The target was a PIN domain-containing protein from Comamonadaceae.

Target sequence: MALIDLTLDTNVLLHCCNQIEIRHDSAVEFVTALLASLTNIAIDEGFDIDPAKNRSLIGSEYLSKLVPGTLPSSLISHLALTGRISIYKSSVNAQLAKKLNQLVTNKRDRTFVKVCSNSSGKVMVSHDFRDFSASKRKTLNNIFSIAILEADACTSQL

Starting minibinder sequence: MSENEKEFEELMEELREVLEEKKKRGINAEPYESFVAHLVKAKKYSKSFLEFLKFIIEELKEELQ

Predicted starting complex, target first:
Amino acid sequence: MALIDLTLDTNVLLHCCNQIEIRHDSAVEFVTALLASLTNIAIDEGFDIDPAKNRSLIGSEYLSKLVPGTLPSSLISHLALTGRISIYKSSVNAQLAKKLNQLVTNKRDRTFVKVCSNSSGKVMVSHDFRDFSASKRKTLNNIFSIAILEADACTSQL
Amino acid sequence: MSENEKEFEELMEELREVLEEKKKRGINAEPYESFVAHLVKAKKYSKSFLEFLKFIIEELKEELQ
């Protein structure tokens, strides 16, 4: 019933810091539920909380986009320090990679999809509705067996 | 009241005090204030959650120094 892990898109974390964002409250509620749960965050290989040692693509995205001293930065640090990061490959076979390139043009978004597809939970939480439109979420589910959810939809699974 | 519930209440009081001090110094505390409101409604007292509260309180105190 409870998710083992999930892949967390950076925009959900950024919405936690932006009170005028219409999805701010749902993002904060999700983070609260995640902290109270046993669910891990899926990140790609090479992740290290020390920026000088980090070689993870998702880790680099978090380090570059999250502001130190804010809730999202503290969340990632805490999860790392308490052993709540699950590590997965950020690659898929050539056939799947070709389909993904055709469907998702943003390299960062492709990295999140690949890690999610390799993860145990096969769930991504994202508030990106342009690169992960409803039709693209359905197509990605069919091809990669992943569910891309809004934060409020995922909260009930924690 | 359970020990976790008592500790939660003590940590929440400490967190609010730290956030008030940040506001006095002109540091934006609004994201954490929304978080505090969600914490009260969630009523989550798990050990993992209490550890996170201690973690952010310590980080916020370090920023005040």
């Amino acid at each position: 019933m409870a998710l083992i892990d999930l892949t967390l898109d950076t925009n959900v974390l950024l919405h936690c810091c932006n009170q005028i964002e219409i999805r701010h409250d749902s993002a904060v509620e999700f983070v609260t539920a995640l902290l109270a749960s046993l669910t891990n965050i899926a990140i790609d290989e090479g992740f290290d909380i020390d920026p000088a040692k980090n070689r993870s693509l998702i880790g680099s995205e978090y380090l570059s986009k999250l502001v130190p001293g804010t809730l999202p930065s503290s969340l990632i640090s805490h999860l790392a320090l308490t052993g709540r990061i699950s590590i997965y490959k950020s690659s898929v076979n050539a056939q799947l990679a070709k389909k993904l390139n055709q469907l998702v043009t943003n390299k960062r978004d492709r990295t999140f999809v690949k890690v999610c597809s390799n993860s145990s939970g096969k769930v991504m939480v994202s508030h990106d509705f342009r690169d992960f439109s409803a039709s693209k979420r359905k197509t990605l589910n069919n091809i990669f067996s992943i569910a891309i959810l809004e934060a409020d939809a995922c909260t009930s699974q924690l | 009241m359970s020990e976790n519930e008592k500790e939660f209440e003590e940590l929440m009081e400490e967190l609010r005090e730290v956030l008030e001090e940040k506001k006095k110094r002109g540091i934006n505390a609004e994201p954490y204030e929304s978080f505090v409101a969600h914490l009260v409604k969630a009523k989550k007292y798990s050990k993992s959650f209490l550890e996170f509260l201690k973690f952010i309180i310590e980080e916020l105190k370090e920023e005040l120094q």

All structures and outcomes described here were computed rather than measured, and real binding may differ.

## Variant 1: positions 30, 44 and 59

Following Glu30→Asp, Lys44→Thr and Glu59→Lys in the binder, the complex showed impaired predicted binding relative to the starting design. In the binder's loops, Glu30 had grazed target Gln19 and Lys44 had rested against target Ala36, while Glu59 in helix 3 had hydrogen-bonded to target Ser74. The variant could not be placed reliably on the target, and no single substitution could be blamed.

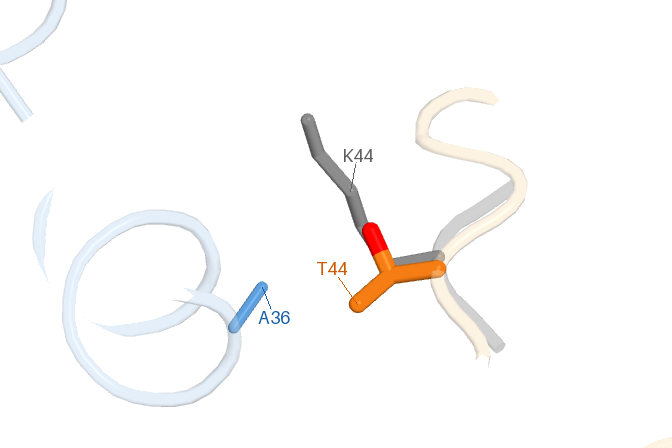
Lys44→Thr near target Ala36, with the old side chain in gray, the new one in orange and the target in blue. Throughout, dashed lines are the polar contacts of just the one model drawn; the description keeps to bonds found in a majority of the models.

## Variant 2: position 42

With Ala42→Lys, interaction with the target was predicted to be essentially unaffected. The helix 2 alanine had only brushed target Thr32, whereas the longer, positive lysine reached target Glu29 and formed a salt bridge. The cost of desolvating the charges may have offset the gain, and the starting design remained the current lead.

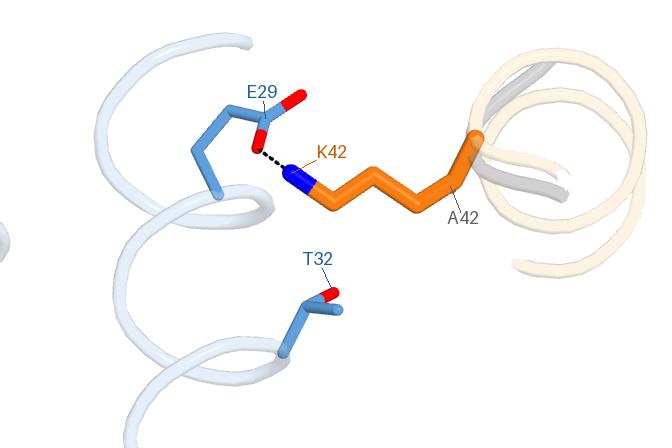
Ala42→Lys with target Glu29 and Thr32, the old binder superimposed on the new pose.

## Variant 3: positions 35 and 55

Phe35→His with Phe55→Met gave a binder modelled as about on par with the current lead. In helix 2, histidine preserved the phenylalanine's packing against target Val28 and Leu71 and added a hydrogen bond to the backbone of target Cys16. In helix 3, methionine kept target Ser74 and His78 but gave up Ser77 and Leu81. These changes, with new contacts from binder Pro31, Ser46 and Ser48, may have balanced out. Neither substitution was retained.

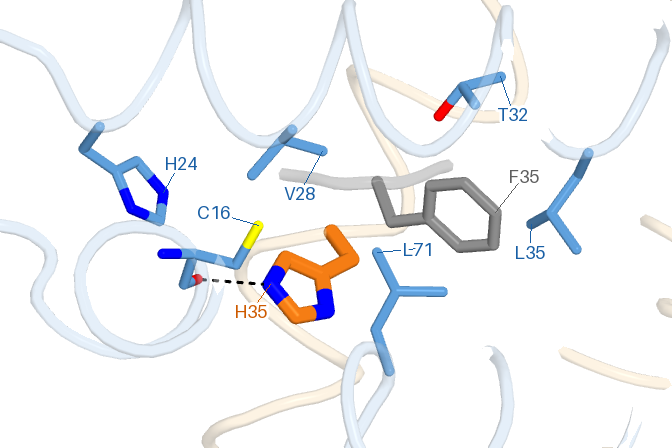
Phe35→His with target Cys16, His24, Val28, Thr32, Leu35 and Leu71.

## Variant 4: positions 39 and 51

Leu39→Ile with Glu51→Lys was predicted to be unfavorable for binding. Both sites had been marginal, with Leu39 in helix 2 just reaching target Thr32 and Glu51 in helix 3 just reaching target His78. The variant had no dependable binding mode, which such light contacts did not explain. The pair was discarded.

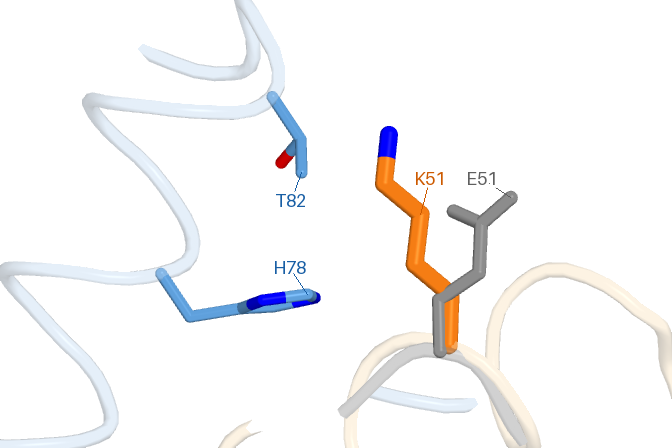
Glu51→Lys with target His78 and Thr82, the variant superimposed on the earlier pose.

## Variant 5: positions 30, 31 and 50

Following Glu30→Gly, Pro31→Gly and Leu50→Asn, the complex showed improved predicted binding. In the loop before helix 2, Glu30 had offered little and Pro31 no consistent contact. Gly30 now formed a backbone-to-backbone hydrogen bond with target Leu71, and Gly31 lay lightly against target Cys16, Cys17 and Leu71. Binder Phe35 also exchanged target Val28 for Leu35, while position 50 in helix 3 stayed off the interface.

Glycine's flexibility may have let the loop settle closer to the target, although the individual effects were not separated. All three substitutions entered the current lead.

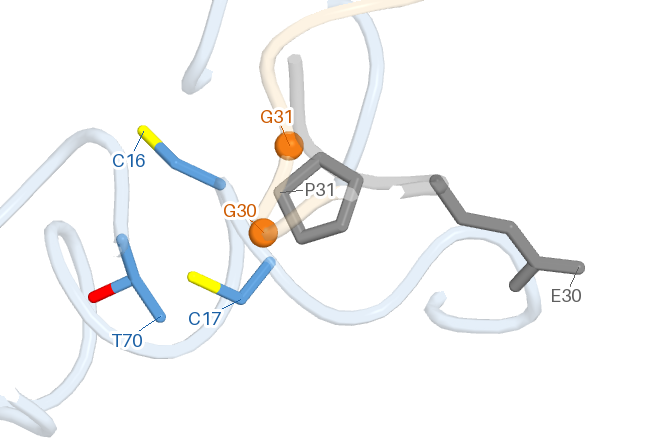
Glu30→Gly and Pro31→Gly with target Cys16, Cys17 and Thr70, the old binder superimposed on the new pose.

## Variant 6: position 59

Under Glu59→Gln, the computed interaction was about the same. The amide maintained the hydrogen bond that the carboxylate had made to target Ser74, suggesting that this contact did not require a negative charge. The current lead kept Glu59.

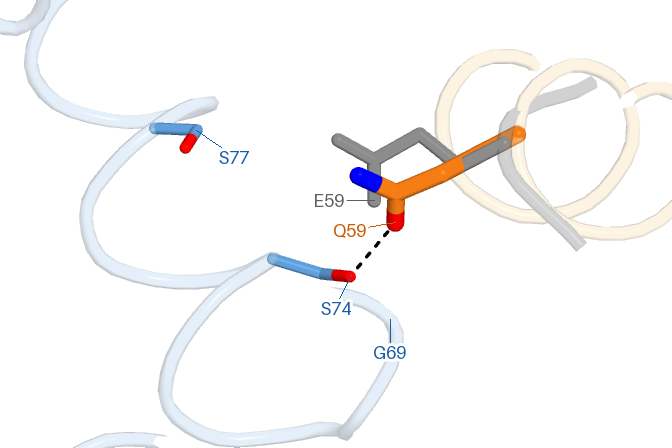
Glu59→Gln with target Gly69, Ser74 and Ser77.

## Variant 7: positions 31, 52 and 56

Gly31→Ser, Phe52→Gln and Ile56→Val produced a binder predicted to be looser than the current lead, with no trustworthy pose. Gly31 and Ile56 had made only glancing contacts, but Phe52 in helix 3 had nestled among target Leu35, Leu71, Ser74, Leu75 and His78. A polar amide would suit this leucine-rich patch poorly, making Phe52→Gln a plausible but unproven cause. The variant was set aside.

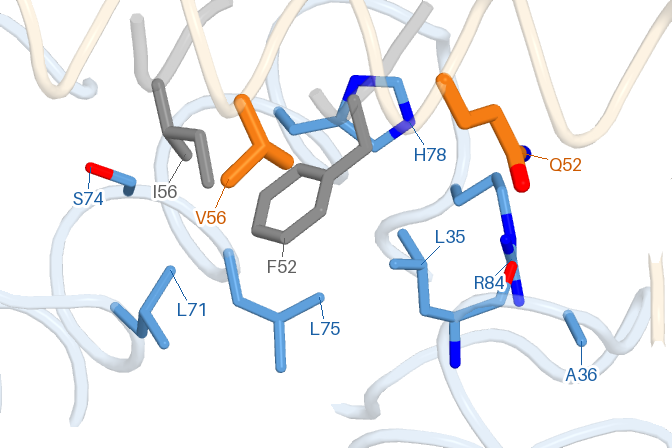
Phe52→Gln and Ile56→Val with target residues including Leu35, Leu71, Ser74, Leu75 and His78.

## Variant 8: position 31

Gly31→Tyr was predicted to be roughly neutral for binding. Where glycine had scarcely reached the target, the ring lay against its Cys17, Gln19, Thr70 and Leu71, and binder Gly30, Phe35 and His38 gained contacts. However, Gly30 lost its backbone bond to target Leu71, and binder Tyr32 lost its hold on target Thr70. The site evidently accommodated bulk, but by trading one set of contacts for another. Gly31 was kept.

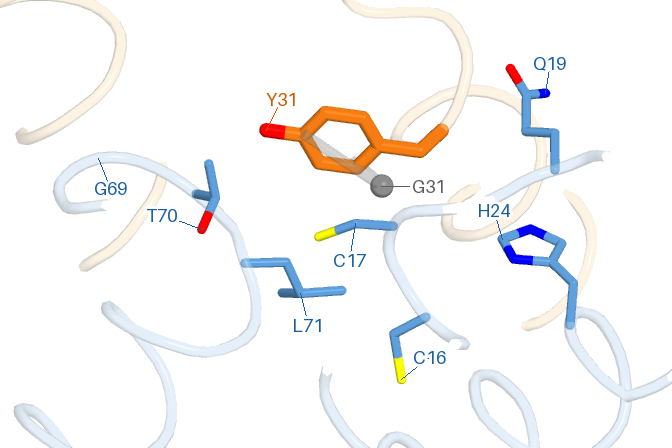
Gly31→Tyr with target residues including Cys17, Gln19, Thr70 and Leu71.

## Variant 9: positions 31 and 32

Following Gly31→Phe and Tyr32→Thr, predicted binding was impaired. Tyr32 in helix 2 had packed against target Thr70 and Leu71 and hydrogen-bonded to the Thr70 backbone and Ser74. The short threonine merely skimmed target Gln19. Phe31 met target Leu71, but Gly30's bond to that residue disappeared and other contacts shifted. Since a ring at position 31 had been tolerated, losing Tyr32 was the likelier cause. The current lead stood.

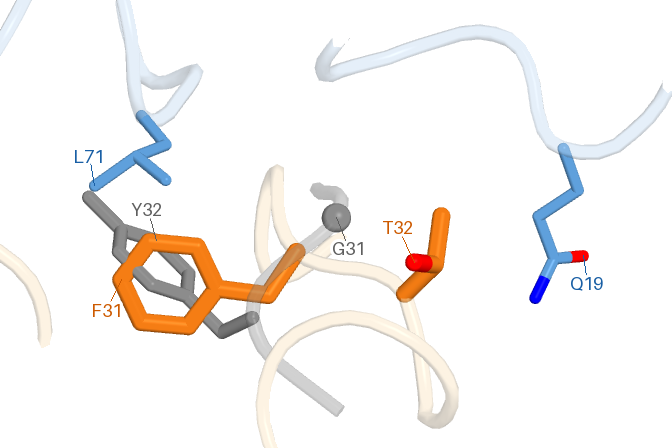
Tyr32→Thr and Gly31→Phe with target Gln19 and Leu71, the old binder superimposed on the new pose.

## Variant 10: positions 35 and 52

With Phe35→Tyr and Phe52→Tyr, interaction with the target was predicted to be disfavored. Position 35 kept target Leu71 but lost Leu35, while position 52 kept target Leu35 and His78 but lost Leu71, Ser74 and Leu75. Binder Tyr32 also lost its bond to the backbone of target Thr70. Adding both hydroxyls may have disturbed the fit against the leucines, and the pair was not adopted.

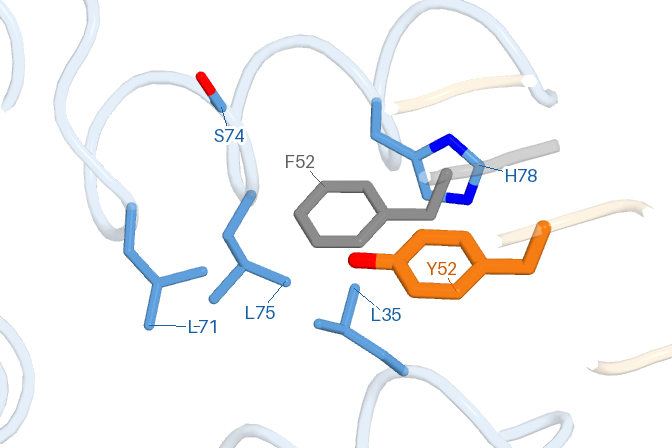
Phe52→Tyr in the double variant, with target Leu35, Leu71, Ser74, Leu75 and His78.

## Variant 11: position 52

Phe52→Tyr alone left the binder predicted to be about as tight as the current lead. The ring's contacts again narrowed to target Leu35 and His78, so that narrowing was by itself tolerable. The previous decline therefore probably arose from Phe35→Tyr, alone or through the combination. Phe52 remained in place.

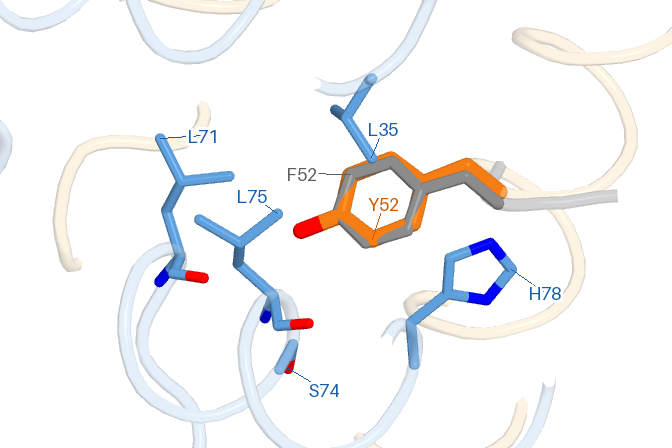
Phe52→Tyr alone, with target Leu35, Leu71, Ser74, Leu75 and His78.

## Variant 12: positions 34 and 55

Ser34→Glu with Phe55→Pro was unfavorable for modelled binding. In helix 2, glutamate still leaned on target His24 but lacked the serine's hydrogen bond to it. Proline abandoned the phenylalanine's packing against target Ser74, Ser77, His78 and Leu81. Binder Ile56 now met target Ser74, but Glu59 no longer bonded to it. Proline lacks a backbone NH and may have distorted helix 3, though either substitution could have contributed. Both were dropped.

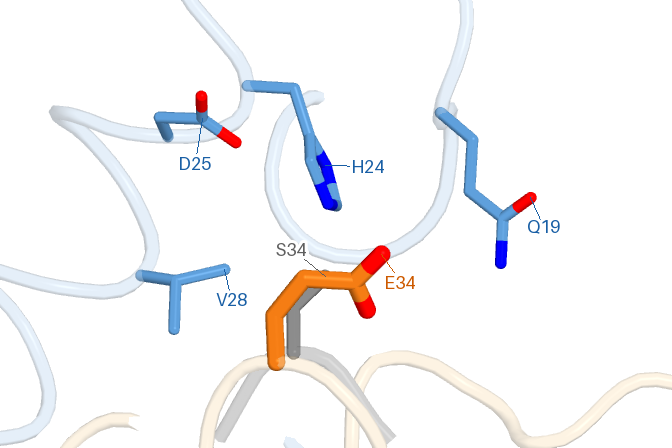
Ser34→Glu with target Gln19, His24, Asp25 and Val28.

## Variant 13: position 44

Following Lys44→Leu, the complex showed greatly improved predicted binding. In the current lead this loop lysine had no persistent target contact, and leucine only grazed target Thr32. Farther away, binder Tyr32 gained packing against target Gly69 and Ser74. These modest changes did not explain the size of the effect, although leucine may have steadied the turn between helices 2 and 3. The variant became the current lead.

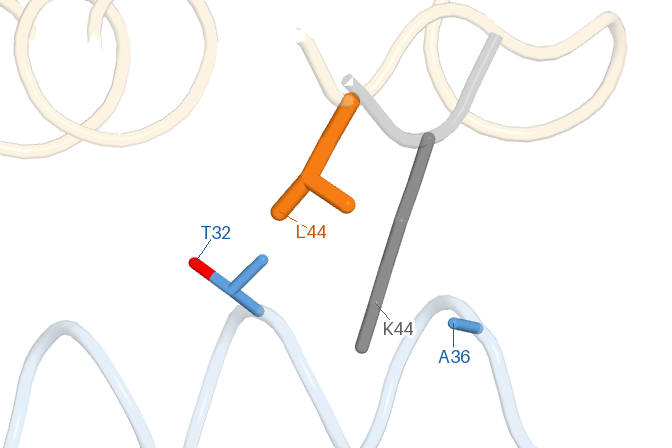
Lys44→Leu with target Thr32 and Ala36.

## Variant 14: positions 43 and 60

Under Lys43→Arg and Leu60→Asn, interaction with the target was predicted to be strongly favored. Loop position 43 made no lasting contact with either side chain, and position 60 in helix 3 went from packing against target Gly69 to scarcely meeting it. Binder Asn28 gained contact with target Val67 and Thr70, while Tyr32 lost its packing against target Ser74. The binder may have reseated along the target's loop, but the contacts left the large gain mostly unexplained. Both substitutions were carried forward.

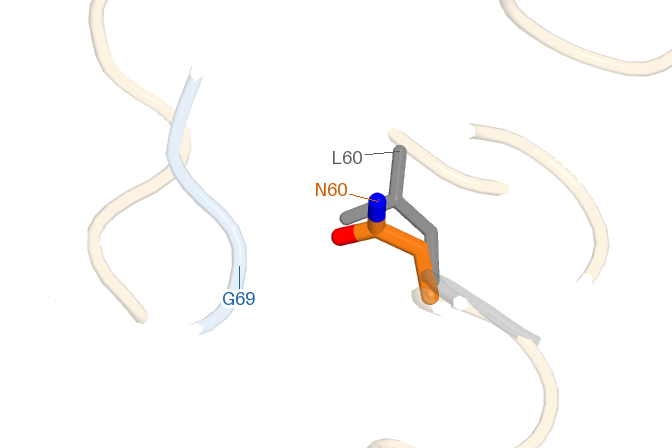
Leu60→Asn beside target Gly69.

## Variant 15: positions 32 and 59

Tyr32→Phe with Glu59→Ser gave a binder predicted to be far looser than the current lead. Phenylalanine still covered target Gly69, Thr70 and Leu71 and touched Ser74, but the hydrogen bonds to Ser74 and the Gly69 and Thr70 backbone were gone. Serine, apparently too short, lost Glu59's contact with target Ser74. Packing alone thus seemed insufficient in this polar region, although the two losses could not be separated. The variant was rejected.

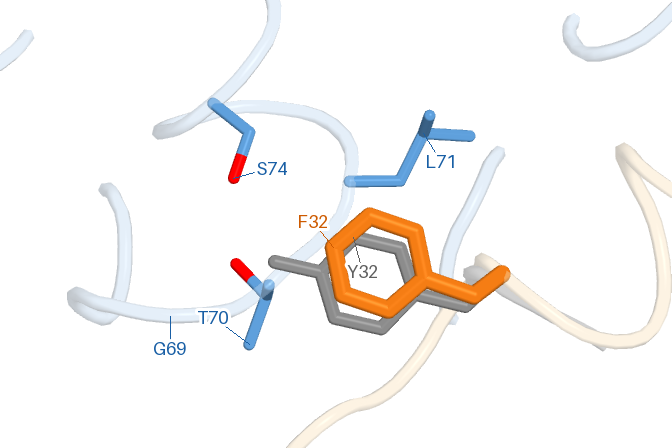
Tyr32→Phe with target Gly69, Thr70, Leu71 and Ser74.

## Variant 16: positions 31 and 35

Gly31→Ala with Phe35→His was predicted to be highly unfavorable for binding, and no credible pose emerged. Gly31 had sat lightly by target Cys16, Cys17 and Leu71, and Phe35 had packed against target Thr32, Leu35 and Leu71. Both His35 and a much larger residue at position 31 had been tolerated in earlier designs, so the decline probably depended on the combination or on the binder's altered background. Neither was kept.

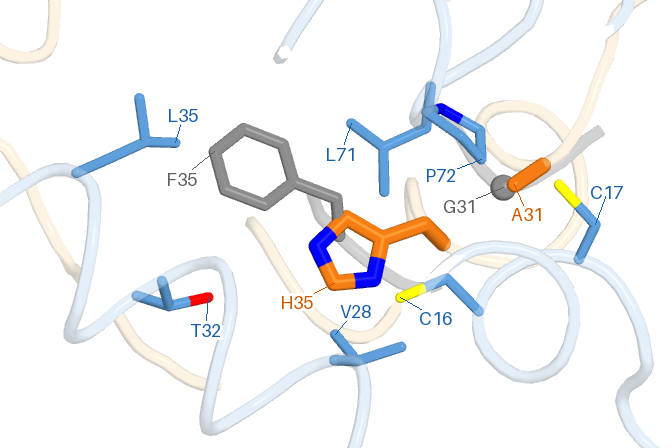
Phe35→His and Gly31→Ala with target residues including Cys16, Cys17, Thr32, Leu35 and Leu71, the variant superimposed on the earlier pose.

## What the predictions favored

The best design was variant 14, which carried Glu30→Gly, Pro31→Gly, Lys43→Arg, Lys44→Leu, Leu50→Asn and Leu60→Asn. Its interface was modelled with confidence, and its predicted binding was far better than that of the starting design.

Final sequence: MSENEKEFEELMEELREVLEEKKKRGINAGGYESFVAHLVKARLYSKSFNEFLKFIIEENKEELQ

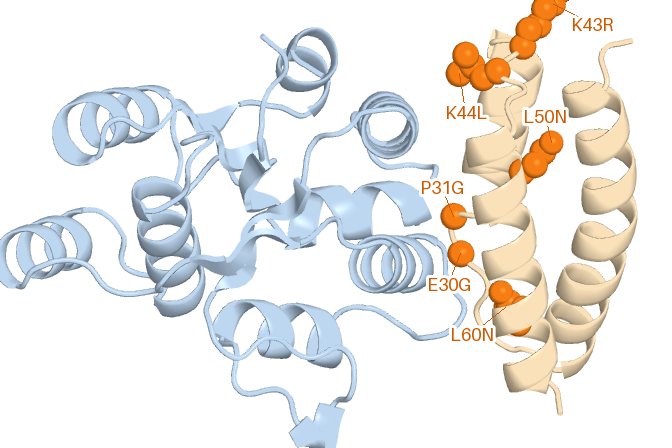
The final complex, with the target in pale blue, the binder in pale orange and side chains that differ from the start as orange spheres.

The predictions favored aromatic side chains against the target's helices. Binder Phe35, Phe49 and Phe52 together covered target Thr32, Leu35, Leu71 and Leu75, with Phe55 extending over His78 and Leu81 and binder His38 lying against target Val28 and Glu29. Tyrosine was tolerated at position 52, whereas histidine at 35 was acceptable in only one setting.

Around this core, the predictions favored hydrogen-bonding partners. Binder Lys22, Gly30 and Tyr32 engaged the target backbone from Gly69 to Leu71, and Ser34 bonded to target Gln19 and His24. Target Ser74 was served by binder Tyr32 and a long polar residue, glutamate or glutamine, at position 59. At the margins, leucine was strongly preferred to lysine at binder position 44, and Arg43 with Asn60 was favored as a pair, whereas an added salt bridge or bulk at position 31 brought no clear benefit.

The changes to avoid, each seen only alongside other substitutions, were replacing binder Tyr32, shortening or reversing the charge of Glu59, and placing tyrosine at position 35, glutamine at 52 or proline at 55.